Mutations in a nanobody designed against a Xanthomonadaceae DUF4145 domain-containing protein

Target, the DUF4145 domain-containing protein: MTFVAASRSSPHLVTGIFACNGCRDITCVRIYEGNNDSAPLFKDNGTLEEVVGYYNLAVVNSYPEREQHTAPHFTSKTVERTYLQGIDNARRKQNDAAAAMFRKALDVATCELDENLQKLSLASRINALFDAGRLTEDLKDWAHAIRLDGNKGAHGATELTDEEIAQLESFTELFLIYTFTLPAQVALKKMASEGAK

Starting nanobody, numbered sequentially along the chain: ELQLVESGGGLVQAGGSLTVSCAASGFTLRGQFMHWSRQAPGKERELVATILYVDSTHYADTVKGRFTISRDNAKNTLYLQMNSLKPEDTAMYYCARIDPYDNYRTYWGQGTQVTVSG

The two are predicted to dock like this:
């Protein structure tokens, strides 16, 4: 992140504005200088980390607050990577790309649930998994929502809204949790309990 | 009818290697939640290694880095490759399947004995 501007908000607090060179987002950081009379005047002085580290300053707040995302546990590396690409695009307001990535994560995940179904269309594969008792009705409906909105992102003239992408993100995350993470966690706990007998 | 039949156990010297196998019949092994567990004399059964839907694997701390679970879907067979064996690895080794779609019911094999001398 590259320094843009600063303003002194009190004798010991400076608000600095920093820009991400990759995503162009602005981050505002409130920094406590303490009793350091040699504390920096923010000038054309590189990155936030360089300034804070050189002068031994403390970051008090940052705006907006940045979330760290991880993929649901017990998913494959391919599903994990594709899901996180969807998250990254959503954070950058690339809504069509995010929807396409969530659909791709679903496509890979449903193939992994039953490789014998990999030659079916995604629509047919979701229905076959439901008919086989591998998906609940709600999970099937979420999967179809991801599939249909992901197609809009790939082909549509109408851009998906931020709210629609947030919903797809939730559906994709919950789908992966219910089909991979939770079954694995319950199985591991059951295995450990049976071993303790 | 579902069956799990272990084989390949035997006597091996400490530091040696051994592979045990589990032949599955009555179901397709691909994508199933499978595990190896072991029970030493006078001890409770303990989980050794798991393999999940996407061949994601998990290992007990006591065997991590020495044991490898795998499956050959064409042969419908689960494997446990055991390297750098220690006397404390001596146990009856069981293959098992957990079915999340049948209330997490566990289906066990009969076991194969592994004995590590030295």
């Amino acid at each position: 992140m590259t320094f843009v501007a600063a303003s002194r908000s009190s004798p010991h607090l400076v608000t600095g504005i920093f820009a991400c060179n990759g995503c162009r987002d602005i981050t505002c950081v409130r920094i406590y200088e303490g009793n350091n009379d040699s504390a920096p005047l923010f000038k054309d002085n590189g990155t936030l980390e360089e300034v804070v580290g050189y002068y031994n300053l403390a970051v008090v707040n940052s705006y907006p607050e940045r979330e760290q995302h991880t993929a649901p546990h017990f998913t494959s590396k391919t599903v994990e990577r594709t899901y996180l690409q969807g998250i990254d695009n959503a954070r950058r307001k690339q809504n069509d790309a995010a929807a396409a990535m969530f659909r791709k994560a679903l496509d890979v995940a449903t193939c992994e649930l039953d490789e014998n179904l990999q030659k079916l269309s995604l629509a047919s594969r979701i229905n076959a998994l439901f008919d086989a008792g591998r998906l609940t009705e709600d999970l099937k409906d979420w999967a179809h929502a991801i599939r249909l909105d992901g197609n809009k992102g790939a082909h549509g003239a109408t851009e998906l809204t931020d709210e629609e992408i947030a919903q797809l993100e939730s559906f994709t995350e919950l789908f992966l949790i219910y089909t991979f993470t939770l079954p694995a966690q319950v199985a591991l706990k059951k295995m450990a309990s049976e071993g303790a007998k | 009818e579902l069956q799990l039949v272990e084989s390949g156990g035997g006597l091996v010297q400490a530091g040696g290697s051994l592979t045990v196998s589990c032949a599955a019949s009555g179901f397709t092994l691909r994508g199933q939640f499978m595990h190896w567990s072991r029970q030493a004399p006078g001890k409770e059964r303990e989980l050794v290694a798991t393999i999940l839907y996407v061949d994601s694997t998990h290992y007990a701390d006591t065997v991590k880095g020495r044991f490898t679970i795998s499956r050959d879907n064409a042969k419908n067979t689960l494997y446990l490759q055991m390297n750098s064996l220690k006397p404390e690895d001596t146990a009856m080794y069981y293959c098992a399947r957990i079915d999340p779609y049948d209330n997490y019911r566990t289906y066990w094999g009969q076991g194969t004995q592994v004995t590590v001398s030295g």

All structures and outcomes described here are computational predictions, and none has been checked by experiment.

The first mutant was S56W+Y104V. In the starting nanobody, S56 (CDR2) grazed target F74, and Y104 (CDR3) lay against helical target residues P183, V186 and A187. Predicted binding was essentially unchanged, so the start remained the running best. W56 met target F74 and L188, and V104 met V186 and K190; a gain at one site may have offset a loss at the other.

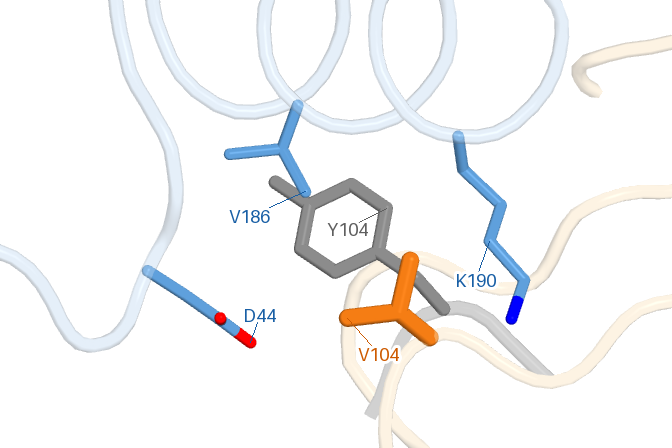
Y104V with target D44, V186 and K190 (old side chain gray, new orange, target blue). In every panel, a dashed line is a polar contact in that particular model; some don't hold up in repeat predictions, and the text doesn't count them.

F33R+Y101T replaced F33 (CDR1), which touched target P183, A184 and A187, and Y101 (CDR3), which hydrogen-bonded to target R134. This mutant was expected to be a weaker binder. It could not be placed reliably on the target, so charge on a nonpolar patch and a lost hydrogen bond were only possible explanations.

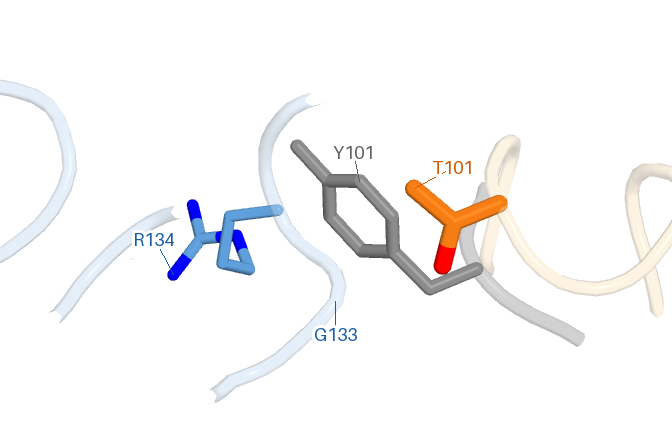
Y101T, overlaid on the earlier pose, with target G133 and R134.

R30K+T50M altered R30 (CDR1), salt-bridged to target E115, and T50 (CDR2), beside target L188 and M191. Comparable binding was expected, and neither mutation was kept. K30 preserved the bridge and M50 added target A187, a gain perhaps cancelled by contacts lost elsewhere with K190 and E194.

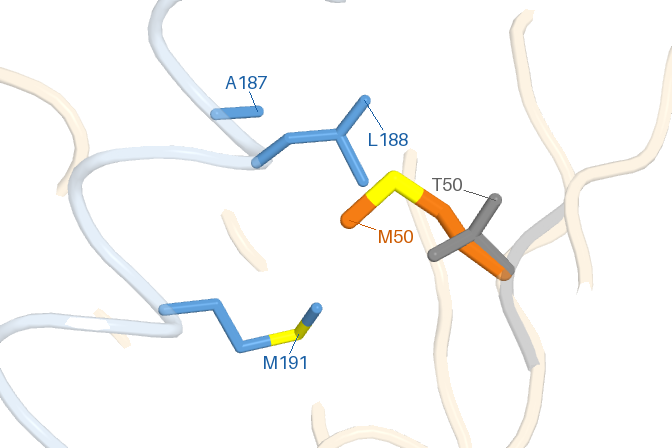
T50M with target A187, L188 and M191.

F33I removed the ring resting on target P183, A184 and A187. Expected to be a stronger binder, this mutant became the running best. I33 contacted target A187 and M191, while nanobody P100 reached target P183. A smaller but still hydrophobic side chain probably fitted this helix better.

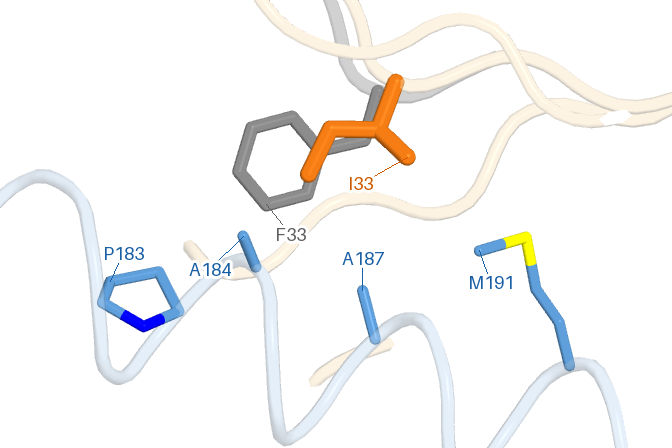
F33I with target P183, A184, A187 and M191.

Y53L+P100I changed Y53 (CDR2), against target F180, and P100 (CDR3), against target P183. A weaker binder was expected. I100 still met P183, but L53 left F180 and only brushed target E112 and T179. Lost aromatic packing was a plausible cause, although the mutations were not separated.

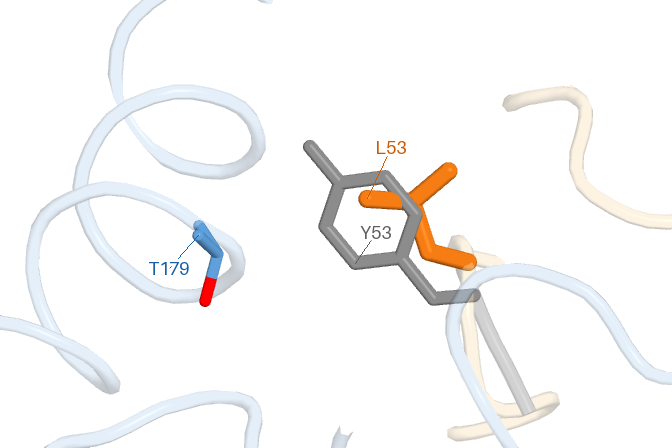
Y53L with target T179.

I33T put a hydroxyl group where isoleucine touched target A187 and M191. The result was expected to be a much weaker binder. No reliable pose emerged, but the outcome suggested that position 33 needed hydrophobicity as well as modest size.

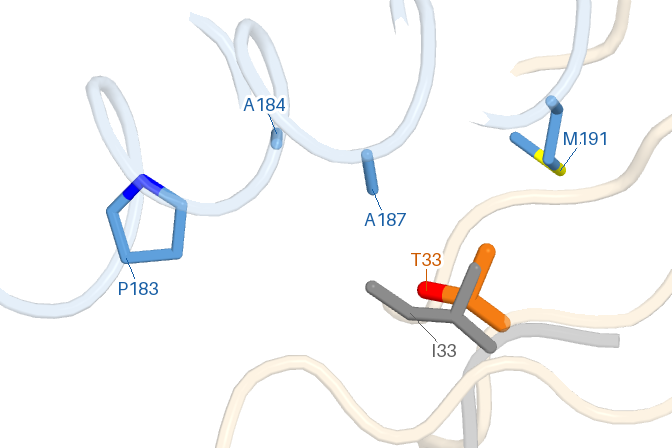
I33T with target P183, A184, A187 and M191.

V54G deleted a CDR2 side chain that leaned on target loop residue S76. The mutant was expected to be a much stronger binder and became the running best. G54 only skimmed target F74, T75 and S76, but nanobody I33 gained target A184, and nanobody S56 gained target F74. Glycine may have relieved crowding or backbone strain, letting its neighbors settle.

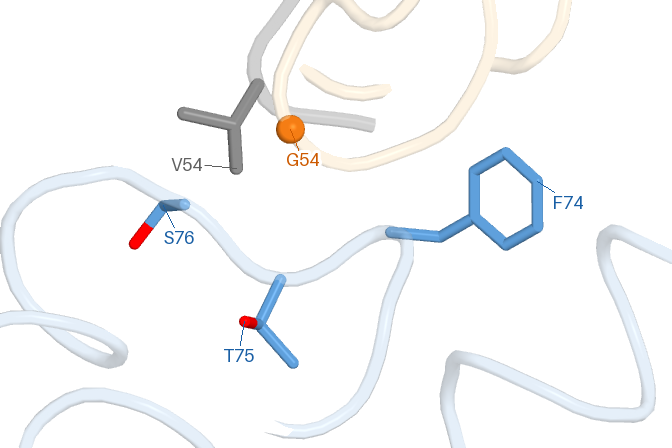
V54G with target F74, T75 and S76.

L52F+T106I enlarged L52 (CDR2), next to target F74, and T106 (CDR3), which scarcely reached target E194. The pair was expected to give a stronger binder and was carried forward. F52 spanned target F74, A184 and L188, and I106 met K190, M191 and E194; nanobody S56 also hydrogen-bonded to the target F74 backbone. Broader nonpolar packing at either site could have explained the gain.

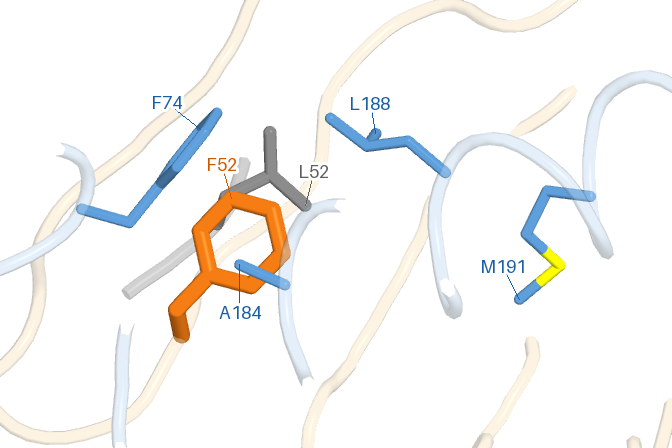
L52F with target F74, A184, L188 and M191.

Y53N+Y104N replaced two tyrosines, the first on target L113 and F180, the second on P183, V186 and A187. A far weaker binder was expected. N53 kept only target F180, and N104 shifted to target K190, with a backbone hydrogen bond. Small polar amides probably covered these hydrophobic patches poorly.

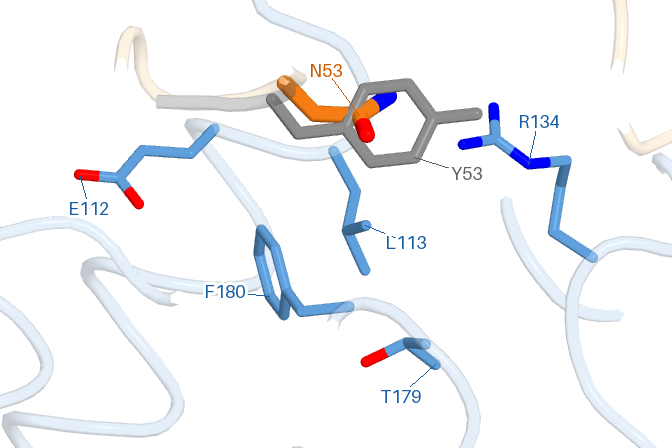
Y53N with target E112, L113, R134, T179 and F180.

H58Y enlarged a CDR2 ring adjoining target L188. This mutant was expected to be a weaker binder than the running best. Y58 still touched L188; nanobody Y101 gained a hydrogen bond to target R134, and framework L47 lost target A192. These contacts did not clearly explain the decline.

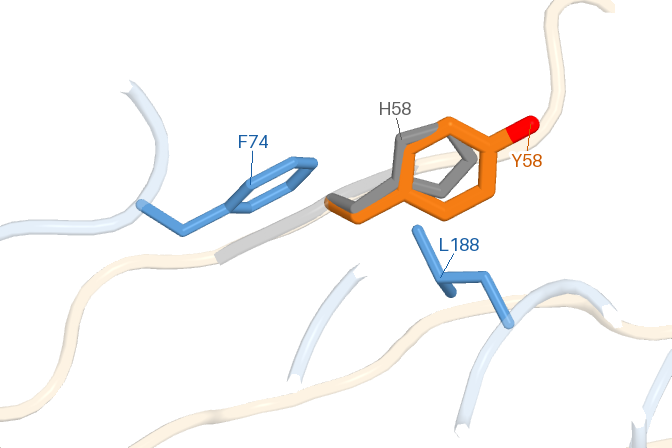
H58Y with target F74 and L188.

Y104N alone removed the ring covering target P183, V186 and A187. It too was expected to yield a much weaker binder. N104 touched target V186 and K190, with a backbone hydrogen bond to the latter, but left P183 and A187. Since valine had reached the same residues without an overall penalty in S56W+Y104V, polarity seemed the likelier problem than size.

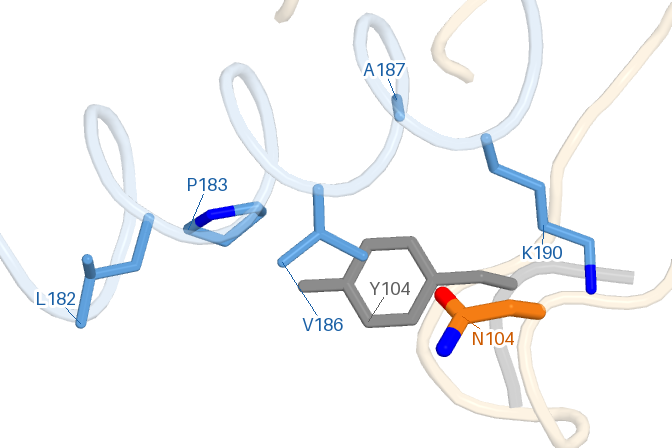
Y104N with target L182, P183, V186, A187 and K190.

R30L+S56D changed the arginine paired with target E115 and the serine bonded to the target F74 backbone. The prediction was for a far weaker binder. L30 merely grazed target E112, and D56 made no lasting contact. Losing either polar interaction may have contributed.

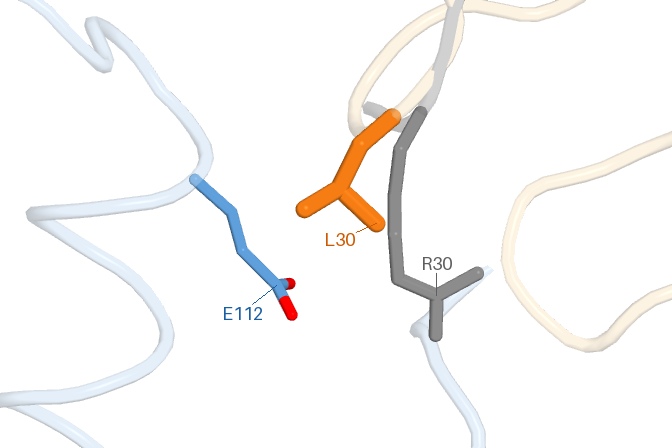
R30L with target E112.

Y53V shortened the side chain lying on target L113 and F180. The mutant was expected to be a weaker binder. V53 retained both partners and added target E112, so contacts alone offered no explanation; a flat ring may simply have covered the patch more fully.

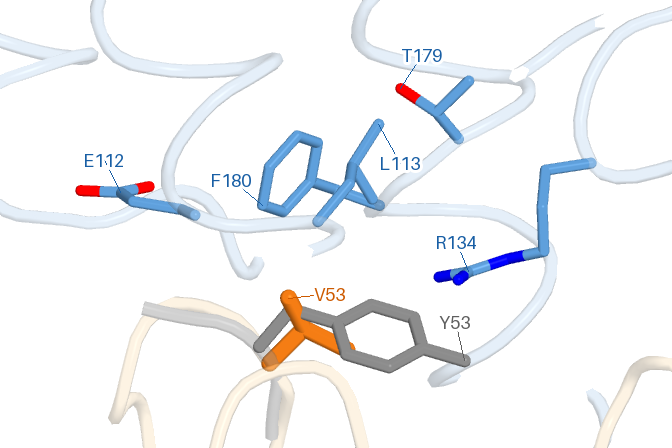
Y53V with target E112, L113, R134, T179 and F180.

T50F+S56V replaced T50, by then only brushing target L188, and S56, still bonded to target F74. This combination was expected to be a stronger binder and became the running best. F50 covered target A187, L188 and M191, while V56 lay along F74, T75 and S76. Together, the added packing apparently outweighed the lost hydrogen bond.

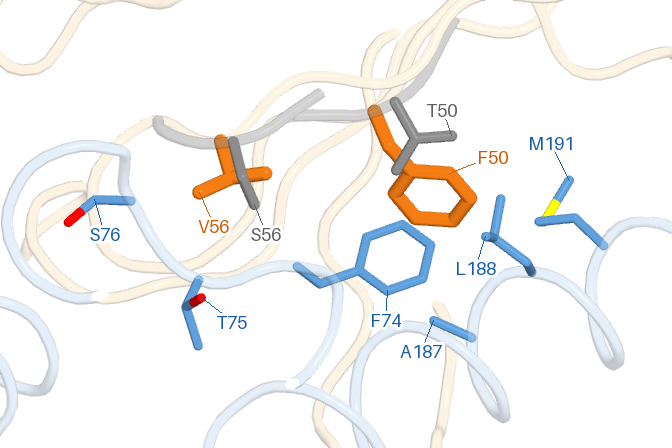
T50F+S56V with target F74, T75, S76, A187, L188 and M191.

H35Y+V56E altered H35 (CDR1), against target M191, and V56, along target F74 to S76. A much weaker binder was expected. Y35 kept M191, but E56 lost F74, and nanobody F50 and F52 lost target A187 and L188, respectively. Bulk at 35 or charge at 56 may have disturbed the hydrophobic cluster.

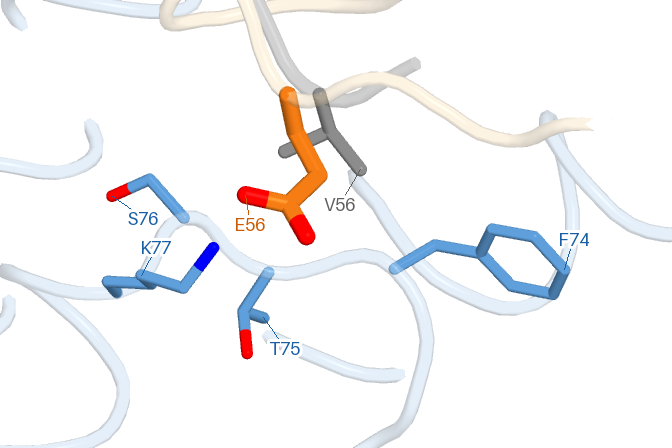
V56E with target F74, T75, S76 and K77.

G54R introduced a long, charged side chain where glycine lightly touched target S76 and E112. It was expected to produce a much weaker binder. R54 nevertheless formed salt bridges with target E112 and E115. As with valine, the cost of bulk or reduced backbone freedom probably exceeded the value of any contacts.

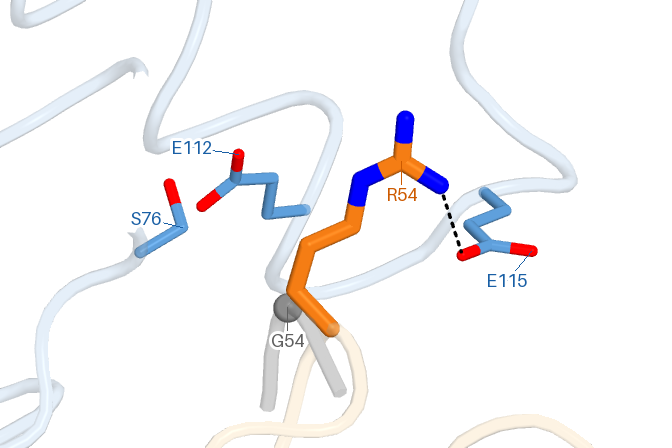
G54R with target S76, E112 and E115.

R30H+Y104L exchanged the arginine bridging to target E115 and the tyrosine on target P183, V186, A187 and K190. The mutant was expected to bind about equally well and was not kept. H30 touched E115 without a salt bridge, L104 retained V186 and K190, and nanobody Y53 gained target R134 and P183. Position 104 again appeared to tolerate a nonpolar substitute.

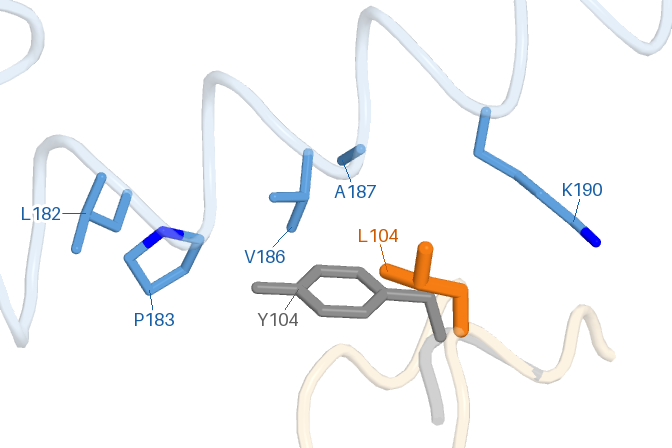
Y104L with target L182, P183, V186, A187 and K190.

Y101G+Y104N removed the CDR3 rings resting on target R134 and on P183, V186, A187 and K190. Relative to the running best, a weaker binder was expected. G101 had no stable partner, N104 made only a backbone hydrogen bond to target K190, and nanobody P100 lost target P183. Reduced CDR3 packing was the likely cause.

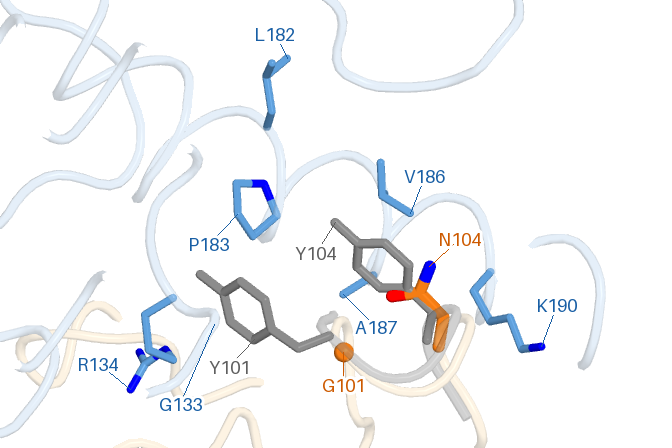
Y101G+Y104N with target G133, R134, L182, P183, V186, A187 and K190.

The best design overall carried F33I+T50F+L52F+V54G+S56V+T106I. It had a confidently modelled interface and was expected to be a much stronger binder than the start.

Final nanobody: ELQLVESGGGLVQAGGSLTVSCAASGFTLRGQIMHWSRQAPGKERELVAFIFYGDVTHYADTVKGRFTISRDNAKNTLYLQMNSLKPEDTAMYYCARIDPYDNYRIYWGQGTQVTVSG

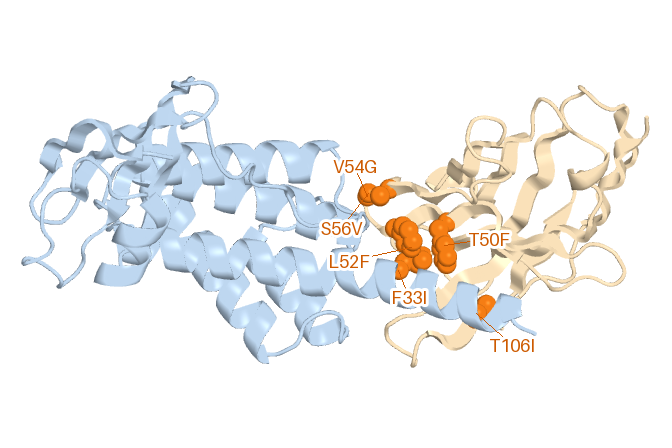
The final complex, with the target pale blue, the nanobody pale orange and mutated side chains as orange spheres.

Overall, the predictions favored hydrophobic coverage of the target helix from P183 to M191 and the loop around F74. Nanobody F50, F52, V56 and I106, introduced in pairs, supplied this alongside H35, L47, H58 and I98. The predictions also favored a compact hydrophobic residue at nanobody position 33, tyrosine at 53 against target L113 and F180, glycine at 54, and tyrosine or possibly an aliphatic residue at 104. At the edges, nanobody Y101 met target R134, and nanobody R30 made a seemingly dispensable salt bridge with target E115. Disfavored choices in the nanobody were polar residues at 33 or 104, smaller residues at 53, bulk at 54 even when it offered salt bridges, tyrosine at 58 and, judging only from double mutants, acidic residues at 56 or removal of the ring at 101.